# Antibody Fv variants against holo-[acyl-carrier-protein] synthase

The target is holo-[acyl-carrier-protein] synthase from Eubacteriales.

Target sequence: MILGIGVDSIEISRVVKAMEKEYFVHRIFTEKERAEMEHAKRRGASDFAGKEAVVKAFGTGFAGIDACEVEILRRESGAPYVTLYGAARKKAEEMGITDWKISITNTKEVATAFVIAVADDVKE

Starting Fv, numbered sequentially along each chain: VH: QVQLVQSGAEVKKPGASVKVSCKAFGYTFTTYNIHWVRQAPGQGLEWVGWINPKSGETRYAQKFQGRVTMTRDTSISTAYMELSRLRSDDTAVYYCARLVGTFGPLMDSWGQGTMVTVSS VL: DIQMTQSPSSVSASVGDRVTIACQASQYILKYLNWYQQRPGKAPQLLIYAASQLYSGVPSRFSGSGSGTDFTLTINSLQPEDFATYYCQQTLDIPLTFGGGTKLEIK

This is the structural model for those sequences.
């Protein structure tokens, strides 16, 4: 069952510019996310779009959610996946969300993330 | 219900110091940073700095570096802002506010303000 | 520091009017912009966060739009209680700077 859908597009250069600010980087990205983007600042824009898409899928706006509670990492295949912590995780549990489907695509200029929040009756 | 209650008005002479308190109610004090914002009479809002009440870490606007000190006492859920070497242009209402969230940060709760008057 | 330029500095309007207030950032701030209402003698109160998100309990006649550097607060069907000063604030980076304010006065 689909419980929510989130989509976000962001200009990569705007996020990369914001990432020059130490306050922004530590506010938005987890230590693991920062490690993954050490050689690829553009990945930060993709992860940011992913975080935005997840929060949009809740349908409640951004109040009370920390960006570090929505972690976007890559599997060995390169595929993105979502992990929630803290208040974001509790919100997902309250909504009955059991899994997240995420896809991220980039042009040279734009990162787009698409997220589906699902309720799964069968454990995976 | 979230509430921030500040100490009362202060009148100071140039060169003195002032310490304003901000007591938090209705939430876990250590959860959110406390920000300080001032407003000179008839003027706009000016950000002074923040304190992390859990760690005690602070950040100040450059114009206040060396003159402002922010502290807290977690046992009584109270944040403090001290401004030293006061000048007449420090006359303002000083507000505390909590900042909620890091993804769409917002100041949803403000103290009532503390008038600090610096006069010779 | 990111500077916020707010216009107009004041506006006179009548109950029932539609009012638009502009805010411009000196650099891109994504959507990290808040709007506050301040009544005389009171602390500011949050209206809009993240450029367009209506804060809980705020009447739907308030709306925010924009991203990047150019942002707008709109008040549809102005009410008597809306005569106040309005401030924008960027929340991308410290210092969390405010616009100069827009005073909304009854005509």
């Amino acid at each position: 069952m689909i419980l929510g859908i989130g989509v976000d597009s962001i200009e990569i250069s705007r996020v990369v510019k914001a990432m020059e600010k130490e306050y922004f980087v530590h506010r938005i990205f987890t230590e693991k996310e920062r490690a993954e983007m050490e050689h690829a600042k553009r990945r930060g824009a993709s992860d940011f779009a992913g975080k935005e898409a997840v929060v949009k899928a809740f349908g409640t706006g951004f109040a009370g959610i920390d960006a570090c509670e929505v972690e976007i990492l890559r599997r060995e295949s390169g595929a993105p996946y979502v992990t929630l912590y803290g208040a974001a995780r509790k919100k997902a549990e309250e909504m009955g969300i059991t899994d997240w489907k995420i896809s991220i695509t980039n042009t040279k200029e734009v990162a787009t993330a698409f997220v589906i929040a699902v309720a799964d009756d069968v454990k995976e | 219900q979230v509430q921030l209650v500040q100490s009362g008005a202060e009148v100071k002479k140039p060169g003195a110091s002032v310490k304003v308190s901000c007591k938090a109610f209705g939430y876990t004090f250590t959860t959110y940073n406390i920000h300080w914002v001032r407003q000179a009479p008839g003027q706009g809002l000016e950000w002074v700095g923040w304190i992390n009440p859990k760690s005690g870490e602070t950040r100040y606007a450059q114009k206040f570096q060396g003159r402002v000190t922010m502290t807290r006492d977690t046992s009584i859920s109270t944040a403090y802002m001290e401004l030293s070497r006061l000048r007449s242009d420090d006359t303002a209402v000083y507000y505390c506010a909590r900042l909620v969230g890091t993804f769409g940060p917002l100041m949803d709760s403000w103290g009532q303000g503390t008038m600090v008057t610096v006069s010779s | 520091d990111i500077q916020m330029t707010q216009s107009p500095s004041s506006v006179s309007a009548s109950v029932g009017d539609r009012v638009t207030i502009a805010c411009q950032a000196s650099q891109y701030i994504l959507k990290y912009l808040n709007w506050y209402q301040q009544r005389p003698g009171k602390a500011p109160q949050l209206l809009i966060y993240a450029a367009s998100q209506l804060y809980s309990g705020v009447p739907s006649r308030f709306s925010g739009s924009g991203s990047g550097t150019d942002f707008t607060l709109t008040i549809n069907s102005l009410q008597p209680e809306d005569f106040a000063t309005y401030y924008c604030q960027q929340t991308l980076d410290i210092p969390l700077t405010f616009g100069g304010g827009t005073k909304l006065e009854i005509k």

All structures are computer models, and all effects on binding are predicted from them rather than measured.

## 1. Heavy-chain G101M

Heavy-chain Gly101, in CDR-H3, only grazes target Ile65 and Asp66. Predicted binding of the G101M mutant is weaker than that of the parent sequence, here the starting Fv. Met101 rests against target Arg27, but this contact may not repay the loss of glycine's backbone freedom.

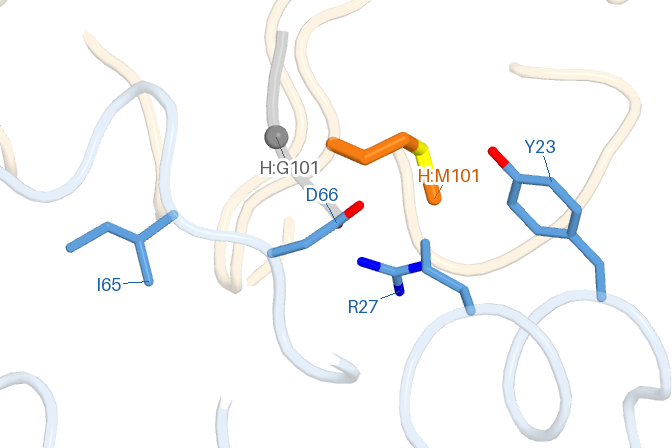
Heavy-chain G101M, with the old residue gray, the new side chain orange, and target Tyr23, Arg27, Ile65 and Asp66 blue. Only one of the repeated predictions is pictured each time, with dashes for its possible hydrogen bonds; the text counts only contacts that most of the models share.

## 2. Heavy-chain L106F and light-chain L92F

Heavy-chain Leu106 (CDR-H3) touches target Ala63. Light-chain Leu92 (CDR-L3) lies against target Ala18 and Phe24, and its backbone hydrogen-bonds to Arg27. Swapping both for phenylalanine is expected to lower affinity sharply.

Phe106 finds no stable contact. Phe92 meets target Ala18 and Lys21, giving up Phe24 and Arg27, while light-chain Asp93 stops packing against Lys21. The rings may fit poorly, although their effects cannot be separated.

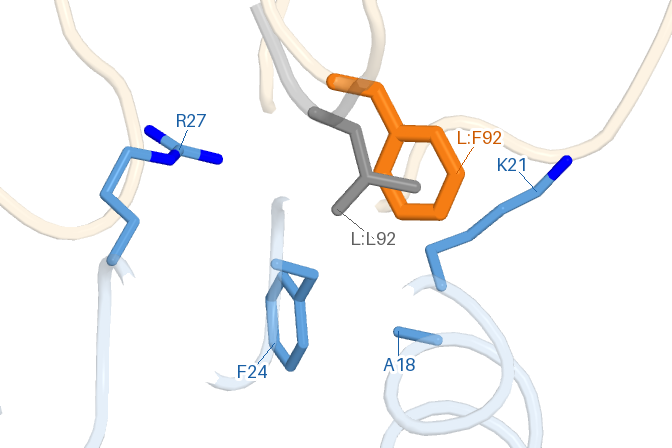
Light-chain L92F with target Ala18, Lys21, Phe24 and Arg27.

## 3. Heavy-chain T102R

Heavy-chain Thr102 (CDR-H3) sits against target Arg27 and Asp66 and hydrogen-bonds to the backbones of Arg27 and Ala67. The T102R mutant is predicted to bind far more loosely than the parent sequence.

Arg102 forms a salt bridge with target Asp66 but lacks the bond to Ala67, and light-chain Asp93 loses its salt bridge to target Lys21. A short hydroxyl side chain probably suits this stretch of target backbone better than a long, charged one.

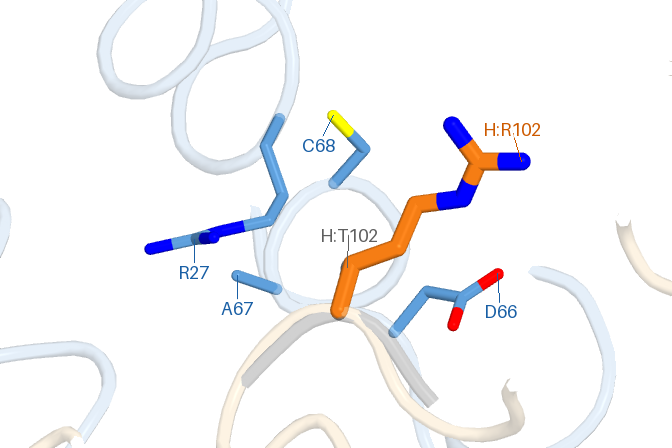
Heavy-chain T102R with target Arg27, Asp66, Ala67 and Cys68.

## 4. Light-chain L92Y and D93G

These CDR-L3 swaps replace Leu92, which contacts target Ala18, Phe24 and Arg27, and Asp93, which pairs with target Lys21. Computed binding is much weaker than for the parent sequence. The mutant cannot be placed reliably on the target, so its contacts offer no explanation.

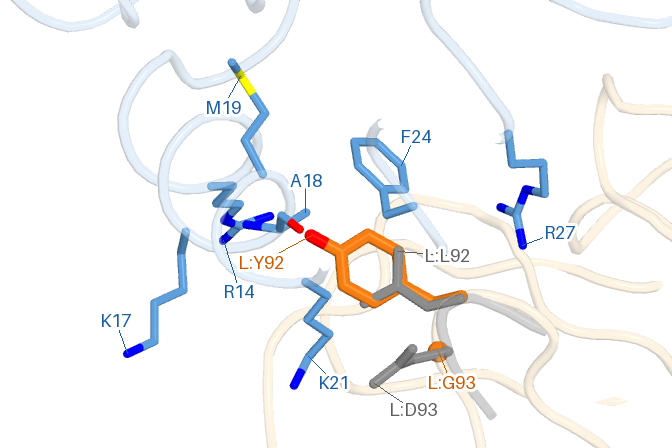
Light-chain L92Y and D93G, overlaid on the parent pose near target Ala18, Lys21, Phe24 and Arg27.

## 5. Heavy-chain T102K and light-chain L30E

Heavy-chain Thr102 bonds to the target backbone, while light-chain Leu30 (CDR-L1) leans on target Arg14 and Phe24. Together, T102K and L30E are expected to reduce affinity greatly. No dependable binding geometry emerges. Burying a charge at either position could be costly, but neither swap is tested alone.

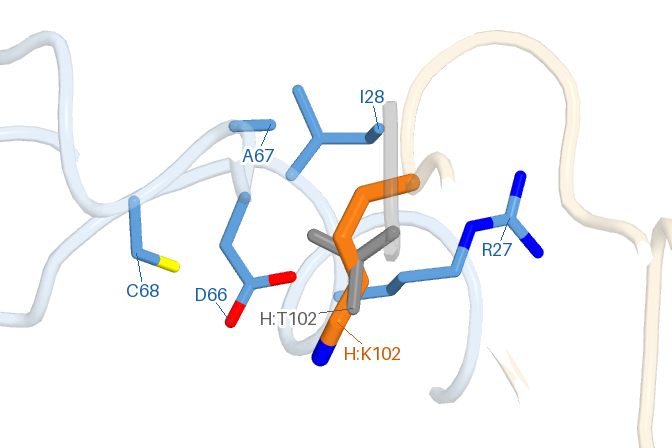
Heavy-chain T102K with target Arg27, Ile28, Asp66 and Ala67.

## 6. Light-chain Y49F

Light-chain Tyr49, a framework residue, contacts target Phe62 and Ala63. The Y49F mutant is predicted to bind on par with the parent sequence and is not retained. Phe49 keeps only the Ala63 contact, and heavy-chain Val100 now reaches target Gly64. The hydroxyl appears dispensable in this background.

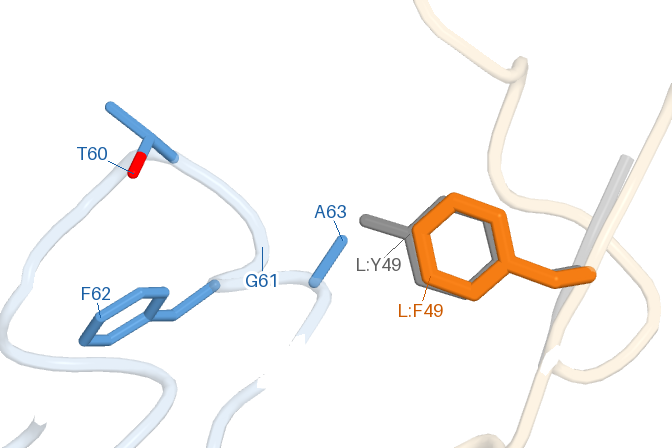
Light-chain Y49F with target Thr60, Gly61, Phe62 and Ala63.

## 7. Heavy-chain L106D

This swap puts aspartate where heavy-chain Leu106 covers target Ala63. Modelled binding is far weaker than that of the parent sequence. The mutant's placement is uncertain, but a carboxylate is plausibly a poor partner for alanine's methyl group.

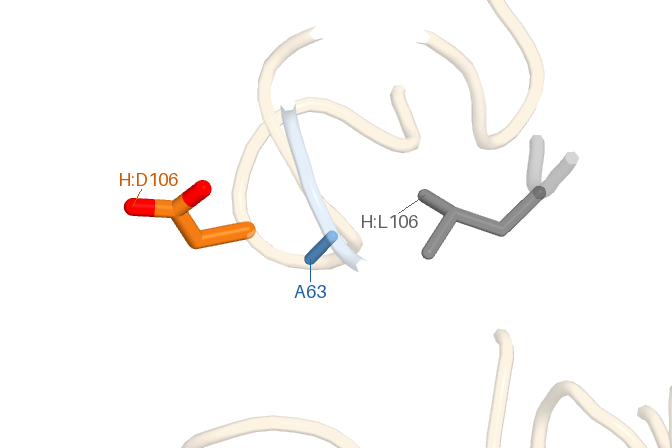
Heavy-chain L106D, overlaid on the parent pose beside target Ala63.

## 8. Heavy-chain F103E

Heavy-chain Phe103 (CDR-H3) nestles among target Lys51, Glu52, Val55, Phe62 and Ala67. F103E is expected to lower affinity substantially. Glu103 retains packing only with target Val55 and lies close to Glu52, suggesting that charge repulsion compounds the loss of hydrophobic contact.

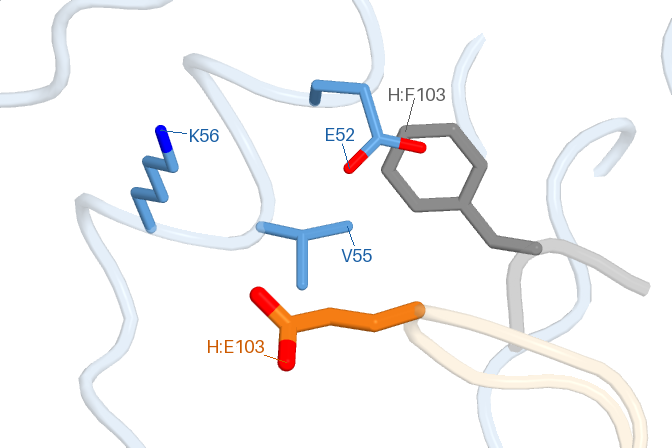
Heavy-chain F103E near target Glu52, Val55 and Lys56, with the parent Fv overlaid on the mutant pose.

## 9. Light-chain Y32L

Light-chain Tyr32 (CDR-L1) meets target Phe24 and Phe48. The Y32L mutant is predicted to bind about as tightly as the parent sequence, which stays unchanged. Leu32 keeps the Phe24 contact alone, so a smaller hydrophobic side chain seems sufficient.

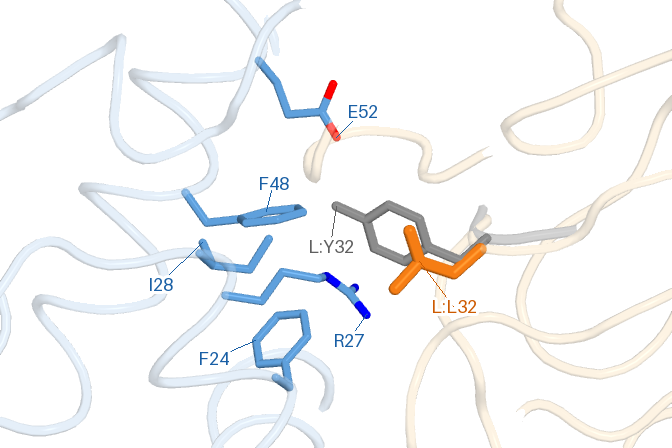
Light-chain Y32L with target Phe24, Arg27, Ile28 and Phe48.

## 10. Light-chain L92Y

Here tyrosine replaces light-chain Leu92, the partner of target Ala18, Phe24 and Arg27, with no accompanying swap. Computed binding is much weaker than that of the parent sequence.

Tyr92 keeps target Ala18 and the backbone bond to Arg27 but trades Phe24 for Lys21, and light-chain Leu30 loses target Arg14. The ring is probably too bulky for this helical surface, which could also account for mutant 4.

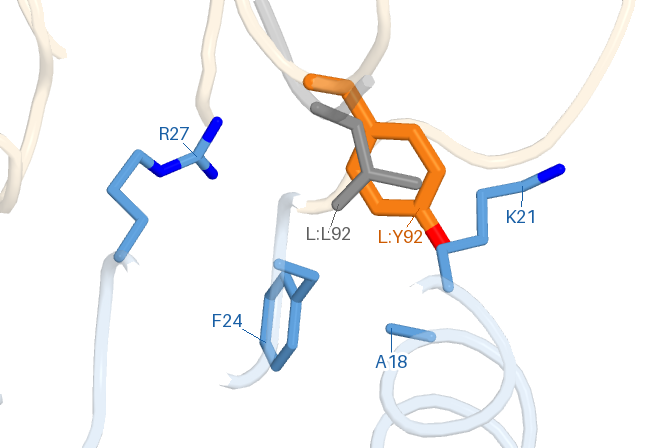
Light-chain L92Y with target Ala18, Lys21, Phe24 and Arg27.

## 11. Light-chain Q27D

Light-chain Gln27 (CDR-L1) hydrogen-bonds to target Lys21. Q27D is expected to raise affinity, and this mutant becomes the parent sequence.

Asp27 forms a salt bridge with target Lys21, while light-chain Asp93 loses its own and heavy-chain Pro105 leaves target Arg27. Extra negative charge near the lysine may help, though this exchange of contacts only partly explains the gain.

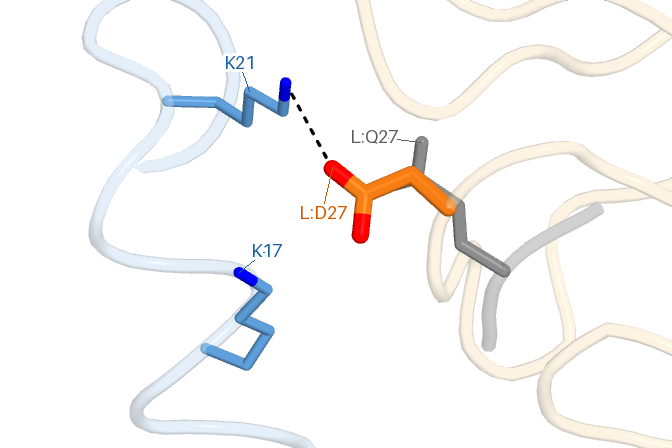
Light-chain Q27D with target Lys17 and Lys21.

## 12. Light-chain Y32I and L92Y

Light-chain Tyr32 and Leu92 both touch target Phe24, the former also reaching Phe48 and the latter Ala18 and Arg27. With Y32I and L92Y, predicted binding is far looser than for the parent sequence.

Ile32 scarcely reaches the target, whereas Tyr92 keeps leucine's partners and adds target Lys21. Among other rearrangements, light-chain Thr91 loses its bond to target Arg27, and light-chain Lys31 and Asp93 gain salt bridges. Bulk at position 92 is again a likely cause, even with Phe24 contact preserved; the share due to Y32I is unknown.

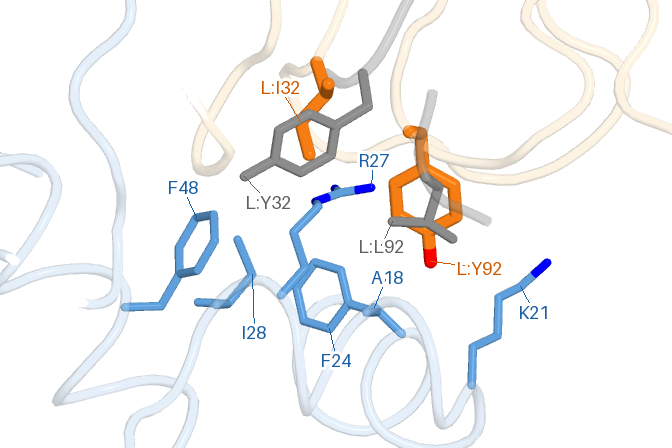
Light-chain Y32I and L92Y with target Ala18, Lys21, Phe24, Arg27 and Phe48.

## 13. Heavy-chain F103W and G104Y

In the parent sequence, heavy-chain Phe103 contacts target Phe48, Lys51, Glu52, Val55, Phe62 and Ala67, while its CDR-H3 neighbor Gly104 has no consistent partner. Modelled binding is stronger with F103W and G104Y, and both are carried forward.

Both new side chains hydrogen-bond to target Glu52 and lie against Phe62, and Trp103 also reaches target Ile65 and Asp66. Heavy-chain Thr102 loses its bond to target Ala67. Rings bearing hydrogen-bond donors plausibly suit this mixed acidic and hydrophobic patch, but neither swap can be credited alone.

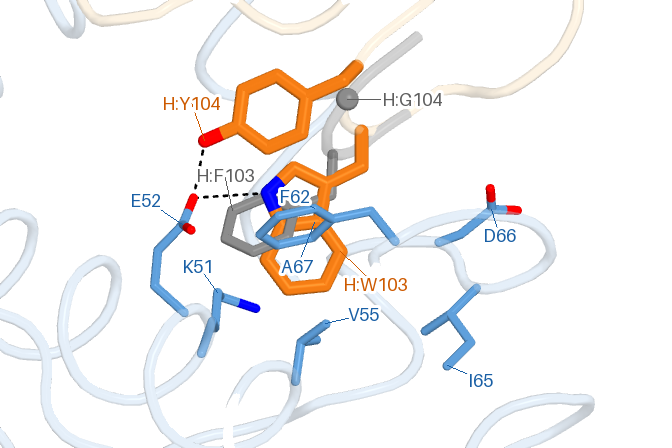
Heavy-chain F103W and G104Y with target Glu52, Val55, Phe62 and Ile65.

## 14. Light-chain D27Q

Light-chain Asp27 now only brushes target Lys17 and Lys21. Reverting it to glutamine is expected to leave affinity essentially intact, and the parent sequence keeps Asp27. Gln27 is similarly peripheral, and light-chain Asp93 regains its salt bridge to target Lys21. Aspartate's earlier advantage therefore seems to depend on context.

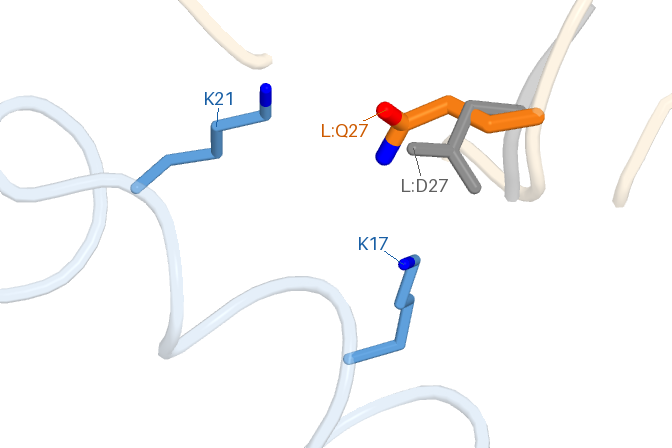
Light-chain D27Q with target Lys17 and Lys21.

## 15. Heavy-chain W103L

Heavy-chain Trp103 hydrogen-bonds to target Glu52 and also contacts Lys51, Val55, Phe62 and Ile65 through Ala67. The W103L mutant is predicted to bind more tightly than the parent sequence and replaces it.

Leu103 touches only target Phe62, Ile65 and Ala67. However, both it and heavy-chain Thr102 form backbone-to-backbone hydrogen bonds with target Ile65, and Thr102 recovers its bond to Ala67. The smaller side chain may let CDR-H3 settle closer to the target loop.

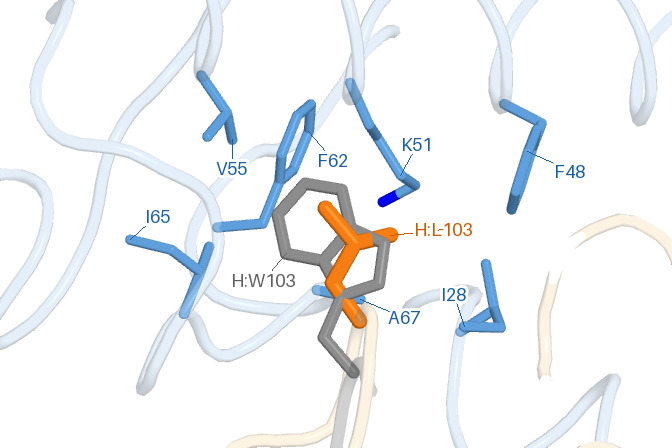
Heavy-chain W103L with target Val55, Phe62, Ile65 and Ala67.

## What the predictions favor

Mutant 15 ranks best, with far stronger predicted binding than the starting Fv. Its net swaps are heavy-chain F103L and G104Y and light-chain Q27D.

Final sequence: VH: QVQLVQSGAEVKKPGASVKVSCKAFGYTFTTYNIHWVRQAPGQGLEWVGWINPKSGETRYAQKFQGRVTMTRDTSISTAYMELSRLRSDDTAVYYCARLVGTLYPLMDSWGQGTMVTVSS VL: DIQMTQSPSSVSASVGDRVTIACQASDYILKYLNWYQQRPGKAPQLLIYAASQLYSGVPSRFSGSGSGTDFTLTINSLQPEDFATYYCQQTLDIPLTFGGGTKLEIK

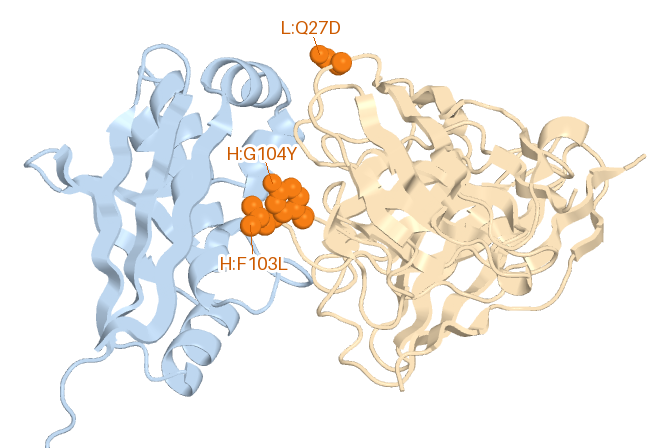
The final complex, with the target pale blue, the Fv pale orange and side chains that differ from the start as orange spheres.

In the heavy chain, the predictions favor a CDR-H3 that lies closely along target Phe62 to Ala67. Thr102 supplies short-range hydrogen bonds, and Leu106 covers target Ala63. Position 103 suits a hydrophobic residue, with leucine preferred to tryptophan when Tyr104 engages target Glu52 and Phe62.

In the light chain, they favor hydrophobic Leu30, Tyr32 and Leu92 around target Phe24, with backbone bonds from Thr91 and Leu92 to target Arg27. Light-chain Leu32 and Phe49 are each tolerated in the starting background, and Asp27 offers a context-dependent benefit.

The predictions disfavor tyrosine, and possibly phenylalanine, at light-chain position 92. In the heavy chain, they argue against methionine at 101, a long basic residue at 102, and acidic residues at 103 or 106.